Side-chain swaps in an antibody Fv designed against Methanobrevibacter SRP19

A tryptophan flanked by two glutamates was the only aromatic residue in a site made of helices and loops on the target, an SRP19/SEC65 family signal recognition particle subunit from Methanobrevibacter sp.

Target sequence: MITIWPQYLNKNLTLKEGRKIAKEDAVKDPTLSDVERAVKRLGLKHSVQKEVSYPGKWYEKSGRILVEWEGTKLELIREVSSEIKQMRN

Starting Fv: VH: QVQLQQPGAELVKPGASVKLSCKASGYTFTYYRLNWVKQRPGQGLEWIGNVVTYSGETNYNEKFKNKATLTVDTSSSTAYMQLSSLTSDDSAFYYCVRELGGRLGYWGQGTLVTVSA VL: EIVMTQAAPSVPVTPGESVSISCRSSKSLKISYGNTYLNWFLQRPGQSPQLLIYRLSNRFSGVPDRFSGSGSETAFTLRTSRVEAEDVGVYYCMQSLERPFTFGSGTKLELK

Predicted complex (target, then binder):
Amino acid sequence: MITIWPQYLNKNLTLKEGRKIAKEDAVKDPTLSDVERAVKRLGLKHSVQKEVSYPGKWYEKSGRILVEWEGTKLELIREVSSEIKQMRN
Amino acid sequence: QVQLQQPGAELVKPGASVKLSCKASGYTFTYYRLNWVKQRPGQGLEWIGNVVTYSGETNYNEKFKNKATLTVDTSSSTAYMQLSSLTSDDSAFYYCVRELGGRLGYWGQGTLVTVSA
Amino acid sequence: EIVMTQAAPSVPVTPGESVSISCRSSKSLKISYGNTYLNWFLQRPGQSPQLLIYRLSNRFSGVPDRFSGSGSETAFTLRTSRVEAEDVGVYYCMQSLERPFTFGSGTKLELK
Repeated sequence: MITIWPQYLNKNLTLKEGRKIAKEDAVKDPTLSDVERAVKRLGLKHSVQKEVSYPGKWYEKSGRILVEWEGTKLELIREVSSEIKQMRN
Repeated sequence: QVQLQQPGAELVKPGASVKLSCKASGYTFTYYRLNWVKQRPGQGLEWIGNVVTYSGETNYNEKFKNKATLTVDTSSSTAYMQLSSLTSDDSAFYYCVRELGGRLGYWGQGTLVTVSA
Repeated sequence: EIVMTQAAPSVPVTPGESVSISCRSSKSLKISYGNTYLNWFLQRPGQSPQLLIYRLSNRFSGVPDRFSGSGSETAFTLRTSRVEAEDVGVYYCMQSLERPFTFGSGTKLELK
């Protein structure tokens, strides 16, 4: 199981704030619902944890998605971001 | 080493049905969609549809909606496509293809279906 | 559905040359976020297709760096430098922007 936080793909966050991919690969303000829908559209088995906060002083309960994945975590984040971009077209 | 194993050929009669198999190995079957693609000799490639392997949810090209039925058996890591009411237009190679986000990265070797009286 | 057009049915090439193969789509494959959903495949004689390029310019795993993809919203080019004998076959473009996924008719790369 790989954890995907919305912060990982957020164009409006710095790397220190939690973004894990380049800004050009990221999306503006992804929601938990955006991530969940993207993971579902990719055909990936997953579960949702709505009432949890991103580590390190984040006061918002953004939630996270747990994904069954056997590639690299970075690869998954990029694929989820690409899917959200396509969803928002 | 991702492998999608398909039988080489199927000879079938007009009006009959055939069920093509695609056995996956070298990866976790339920982690990727499987797609099916048709190629008639001398013609291009046509996307038939795909299946979400952990749930069985399908998406069909409208052209094939009444021709093809896609299923999976997760216990054997095998995908199936049934083709019904076969005609000579159904004579073709049929490939199964592992998909991630529209990337059709790993292809079976294809099954040649020949519809002949 | 999106129609993919490969106007040239074949392109002759001398080993060691560079060659370009063209493809057009009936609709823009580029989204507002900058991604372009155009893919390239090679089918060698007697083999199944293999993915070369996805999302316009990304080489798939194991694909030599002599292959590159480029293009605009509706016009696309696959380029291969220093053509080798193993590059002979039929090249297909495919759009993955929306379902159904659709392929061009193919362009055969032939040695002179």

All structures and binding outcomes were predictions of interface quality, untested by experiment. Numbering is sequential along each chain; binder residues are marked VH or VL, and unmarked residues belong to the target.

The VH Y31V mutant was predicted to bind more weakly than the starting design. The tyrosine, in CDR-H1, had rested against target E68, W69 and E70. Valine may have been too short to cover that patch in this setting, though the mutant could not be placed reliably.

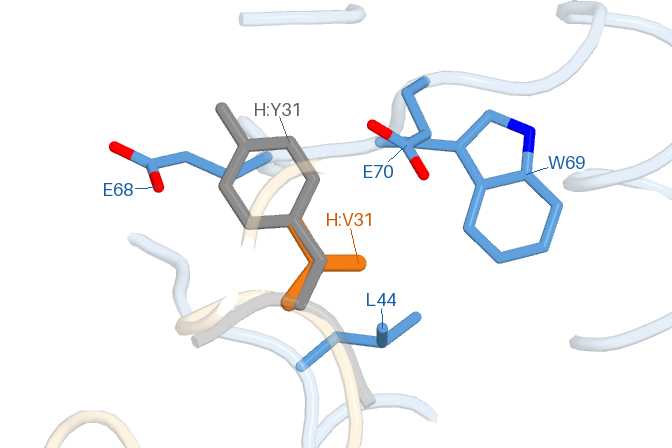
VH Y31V is shown with the old side chain gray, the new one orange, and target L44, E68, W69 and E70 blue. In every panel, a dashed line is a polar contact in that particular model; only those that persist from model to model count as bonds in the text.

Pairing VH Y54T with VL I31V was expected to reduce affinity sharply. The CDR-H2 tyrosine had covered target G43, L44 and K45, and the CDR-L1 isoleucine had touched K85 and N89. Both swaps removed packing surface, but no dependable complex emerged and their effects could not be separated.

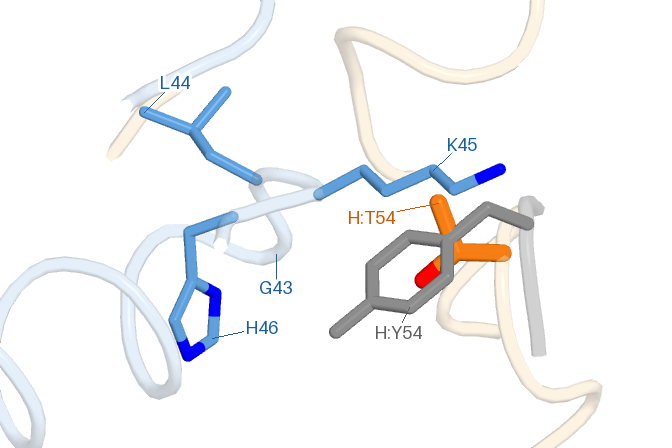
VH Y54T is overlaid on the earlier pose beside target G43, L44, K45 and H46.

VL I31K with S32N was predicted to bind worse. In CDR-L1, the isoleucine had leaned on target K85 and N89, while the serine only grazed N89. A lysine near K85 could have caused charge repulsion, but the binding geometry was uncertain.

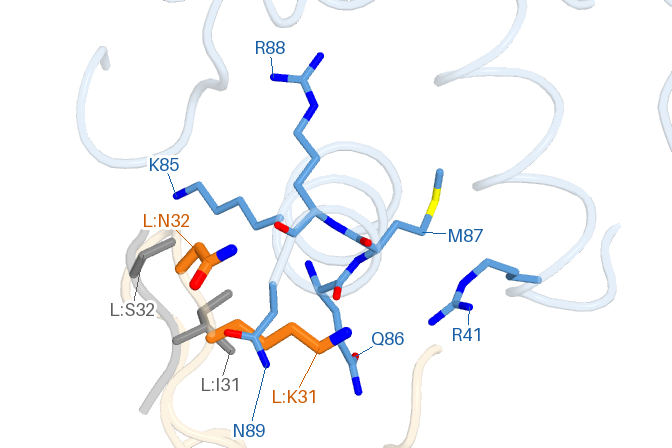
VL I31K and S32N are overlaid on the earlier pose near target K85, Q86, R88 and N89.

VH V52P was expected to be a much weaker binder. The valine had sat against target G43, where the lack of a side chain allows close approach. Proline may have distorted CDR-H2, although there was no trustworthy placement to confirm this.

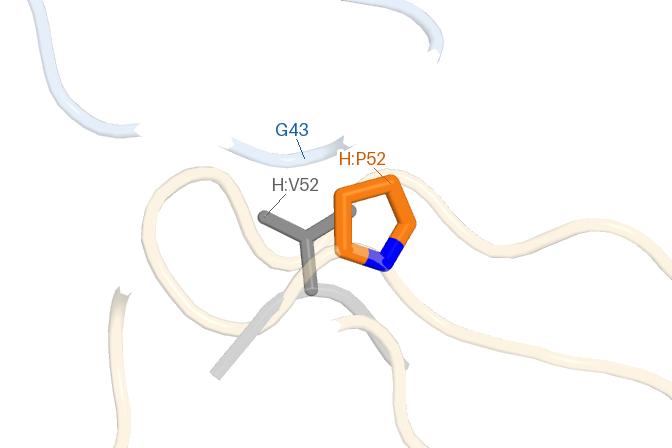
VH V52P is shown with target G43.

Combining VH Y31H and VL Y37R gave a mutant predicted to bind far more weakly, with no settled orientation. The VH tyrosine had covered the W69 patch. The VL tyrosine, in CDR-L1, had hydrogen-bonded to the backbone and side chain of target S82 and lain against Q86, an arrangement that a flexible arginine might struggle to reproduce.

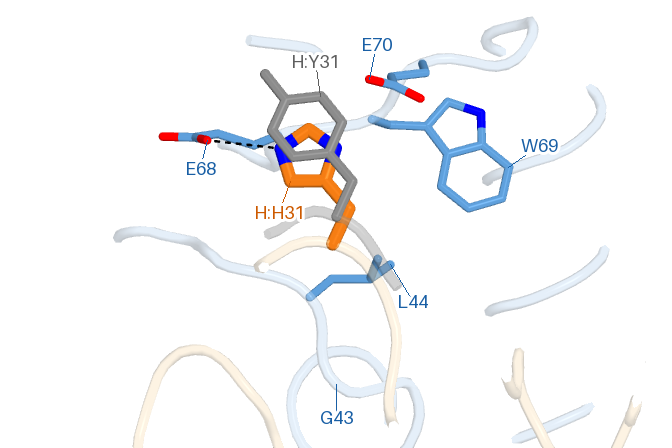
VH Y31H is shown near target E68, W69 and E70.

VL Y33W together with N35D was expected to reduce affinity. These CDR-L1 positions had supplied packing against target K85 and R88 and a hydrogen bond to S82, respectively. The larger ring or the new charge could have interfered, but the new contacts were unresolved.

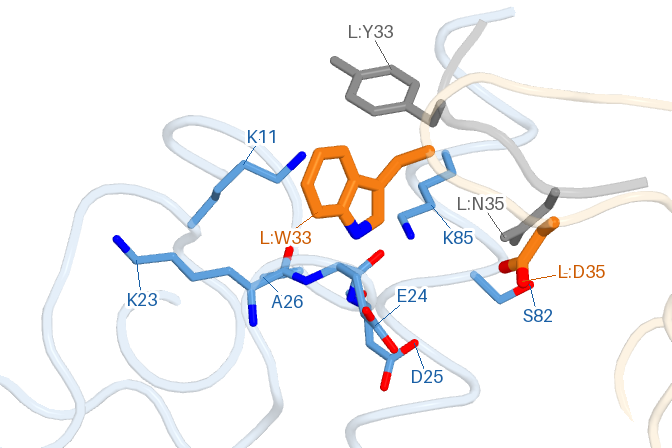
VL Y33W and N35D are overlaid on the earlier pose near target E24, S82 and K85.

VL I31V alone was predicted to bind more tightly and became the running best. Valine touched target K85 and N89 just as isoleucine had, so the contacts did not explain the gain. The result suggested that VH Y54T had been the harmful member of their earlier pairing.

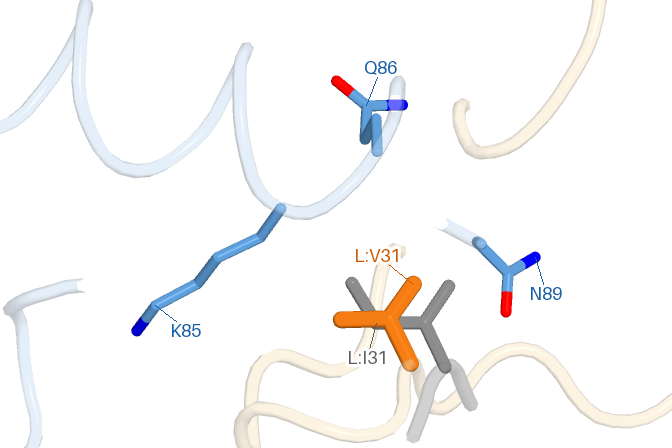
VL I31V is shown with target K85, Q86 and N89.

Adding VH Y31E and VL S96A produced a mutant predicted to bind much worse. Its position was indeterminate, but an acid replacing the ring beside target E68 and E70 would plausibly be repelled. The CDR-L3 serine had made a backbone hydrogen bond to Q86, which alanine could in principle retain.

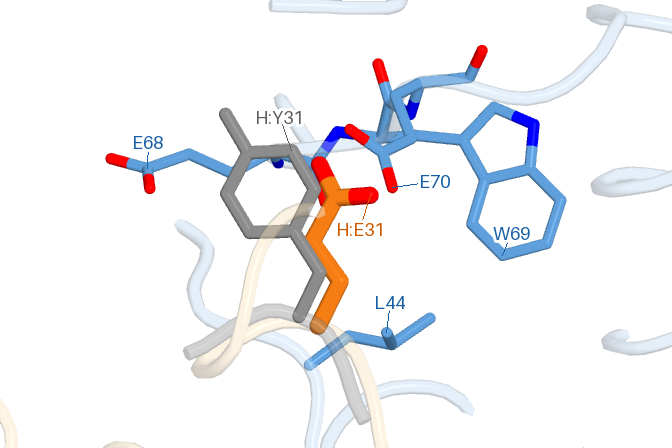
VH Y31E is overlaid on the earlier pose beside target E68, W69 and E70.

VH Y31V with VL Y33G was expected to enhance affinity greatly, and both swaps were carried forward. VH V31 kept only W69 of the tyrosine's partners, VH Y32 joined it there, and VH Y54 left G43. VL G33 gave up packing against K85 and R88 but preserved the backbone hydrogen bond to K85. Removing the rings may have let the loops settle differently. Because VH Y31V alone had been unfavorable in the starting design, the gain probably depended on the glycine or on the combined setting.

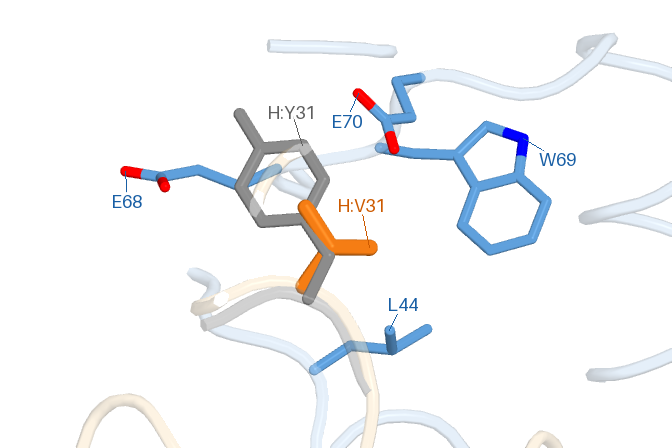
VH Y31V is shown with target L44, E68, W69 and E70.

VH R33P plus VL Y37F left predicted affinity about unchanged and was not kept. The CDR-H1 proline still touched target G43 and the phenylalanine still touched Q86, but their predecessors' hydrogen bonds to the R41 backbone and to S82 disappeared. VH V31 shifted from W69 to E70. Packing at these positions may therefore have mattered more than hydrogen bonding.

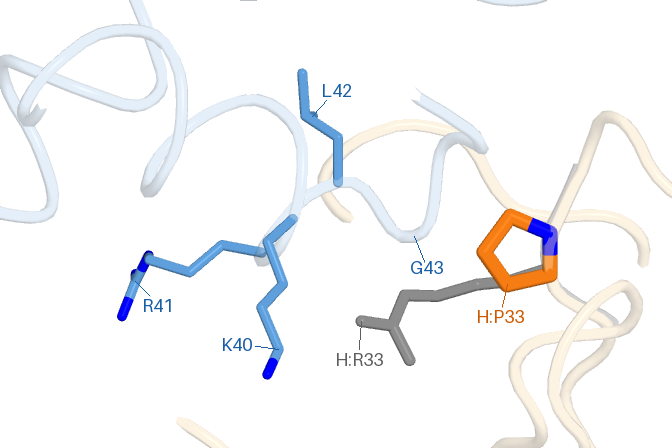
VH R33P is shown beside target K40, R41, L42 and G43.

A mutant carrying VH L100Y and VL L97F was expected to be a far weaker binder. The CDR-H3 tyrosine kept leucine's contacts with target W69 and E79, and the CDR-L3 backbone bond to Q86 survived. Despite new contacts elsewhere with E68, Q86 and N89, VH V31 lost W69, VH V52 lost G43, and VL Y37 lost its bond to the S82 backbone. The added bulk may have shifted the whole interface.

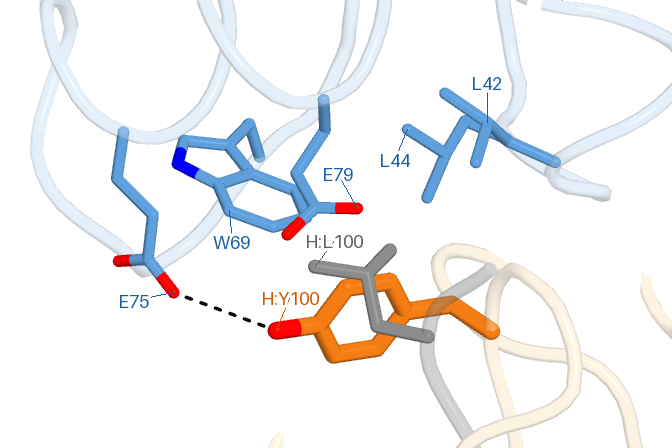
VH L100Y is shown among target L42, L44, W69, E75 and E79.

On its own, VL N35D was predicted to bind more weakly than the running best. Aspartate preserved the hydrogen bond to target S82, and other residues gained contacts with E70, Q86 and N89. However, VH R33 left G43 and VL S96 lost its backbone bond to Q86, suggesting an indirect cost of the charge.

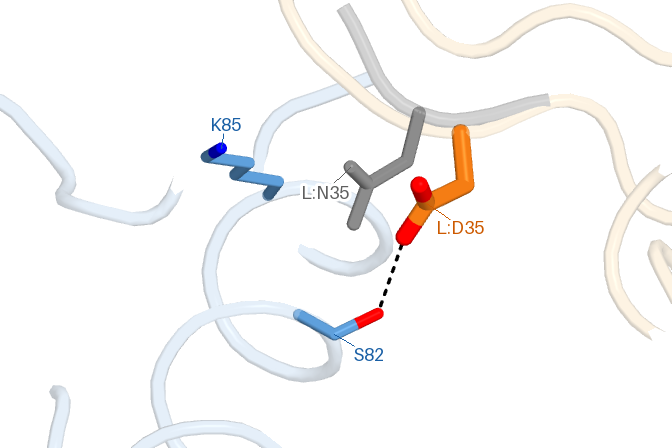
VL N35D is shown with target S82 and K85.

VH R103Q with VL R99Q was predicted to bind better and became the running best. In CDR-H3, salt bridges to target E75 and E79 gave way to a glutamine hydrogen bond to E79. In CDR-L3, the arginine had only brushed R41, and its replacement made no lasting contact. VH L100 gained L42 and L44, VL N35 gained a hydrogen bond to K85, and VH R33 left G43. Better leucine burial or less repulsion near R41 may have outweighed the lost salt bridges, but neither swap was tested alone.

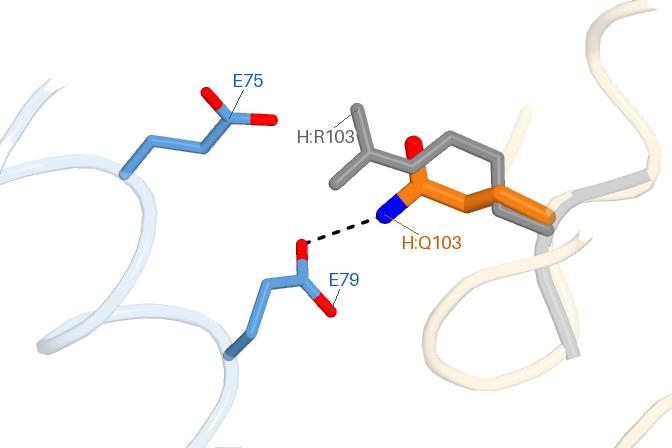
VH R103Q is shown with target E75 and E79.

VH R33K was expected to bind about equally well and was not retained. Lysine kept the hydrogen bond to the target R41 backbone and added packing against L42 and G43. VH Y54 regained G43, but VH L100 lost L42 and L44, so the changes may have cancelled out.

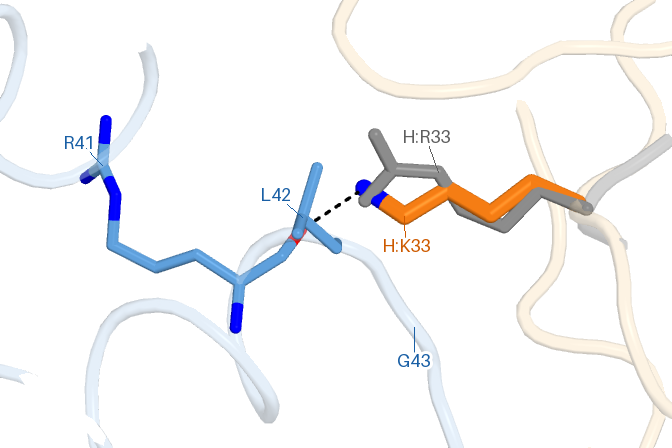
VH R33K is shown beside target R41, L42 and G43.

Together, VH G101A and VL N35S were expected to reduce affinity substantially. The CDR-H3 glycine had skimmed target L42, E79 and E83, and alanine skimmed only L42 and E79. Serine scarcely reached S82, whereas asparagine had hydrogen-bonded to S82 and K85 and lain against K85. VH V31 and Y32 also lost W69, and VH L100 lost L42. Either serine's shorter reach or crowding by alanine could have contributed.

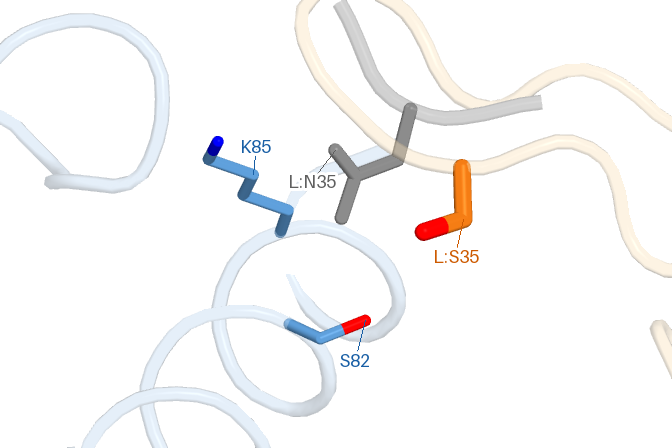
VL N35S is shown with target S82 and K85.

With VH Y27H and Y54Q, the Fv was predicted to bind far worse and had no reliable placement. VH Y27, in CDR-H1, had hardly met target E70, while VH Y54 had rested on L44 and K45. As with threonine earlier, losing the latter ring was a plausible cause, though it was never isolated.

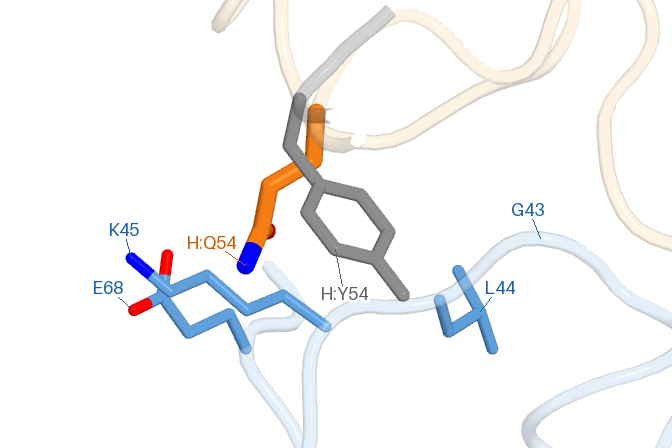
VH Y54Q is overlaid on the earlier pose near target G43, L44, K45 and E68.

VH E57L was expected to be a much weaker binder. The CDR-H2 glutamate had no persistent target partner and the mutant yielded no credible complex, so contacts offered no explanation.

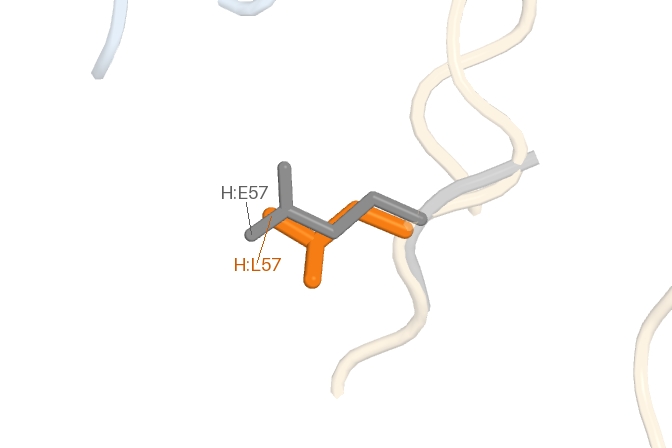
VH E57L is overlaid on the earlier pose, with no target residue close enough to draw.

The best design overall carried VH Y31V and R103Q with VL I31V, Y33G and R99Q. It was predicted to bind far more tightly than the starting design, through a confidently modelled interface.

Final Fv: VH: QVQLQQPGAELVKPGASVKLSCKASGYTFTVYRLNWVKQRPGQGLEWIGNVVTYSGETNYNEKFKNKATLTVDTSSSTAYMQLSSLTSDDSAFYYCVRELGGQLGYWGQGTLVTVSA VL: EIVMTQAAPSVPVTPGESVSISCRSSKSLKVSGGNTYLNWFLQRPGQSPQLLIYRLSNRFSGVPDRFSGSGSETAFTLRTSRVEAEDVGVYYCMQSLEQPFTFGSGTKLELK

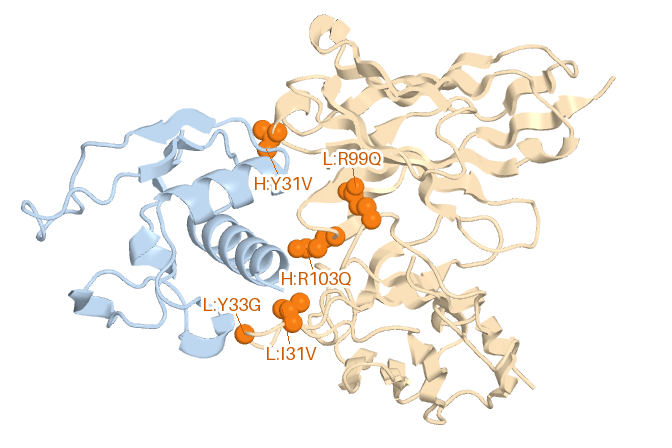
The final complex is shown with the target pale blue, the binder pale orange, and side chains that differ from the start as orange spheres.

On the target's loops, the predictions favored close packing: VH V31 and Y32 on W69, VH V52 on G43, and the VH Y54 ring on L44 and K45. VH L100 spanned L42, L44, W69 and E79, while VH T28 hydrogen-bonded to E70 and either arginine or lysine at VH 33 reached the R41 backbone. Along the helix bearing E79 to Q86, they favored neutral amides at VH 103 and VL 35, small residues at VL 31 and 33, and an aromatic ring at VL 37. A salt bridge from VL R55 to E79 and backbone bonds from VL S96 and L97 to Q86 completed the interface.

The predictions disfavored proline at VH 52, leucine at VH 57 and aspartate at VL 35. With less certainty, because the swaps came in pairs, they also argued against losing the VH Y54 ring, enlarging VH 100, VH 101 or VL 97, shortening VL 35, and placing like charges near E68, E70 or K85. Valine at VH 31 was favored only alongside the smaller CDR-L1 residues, so those swaps were best treated as a set.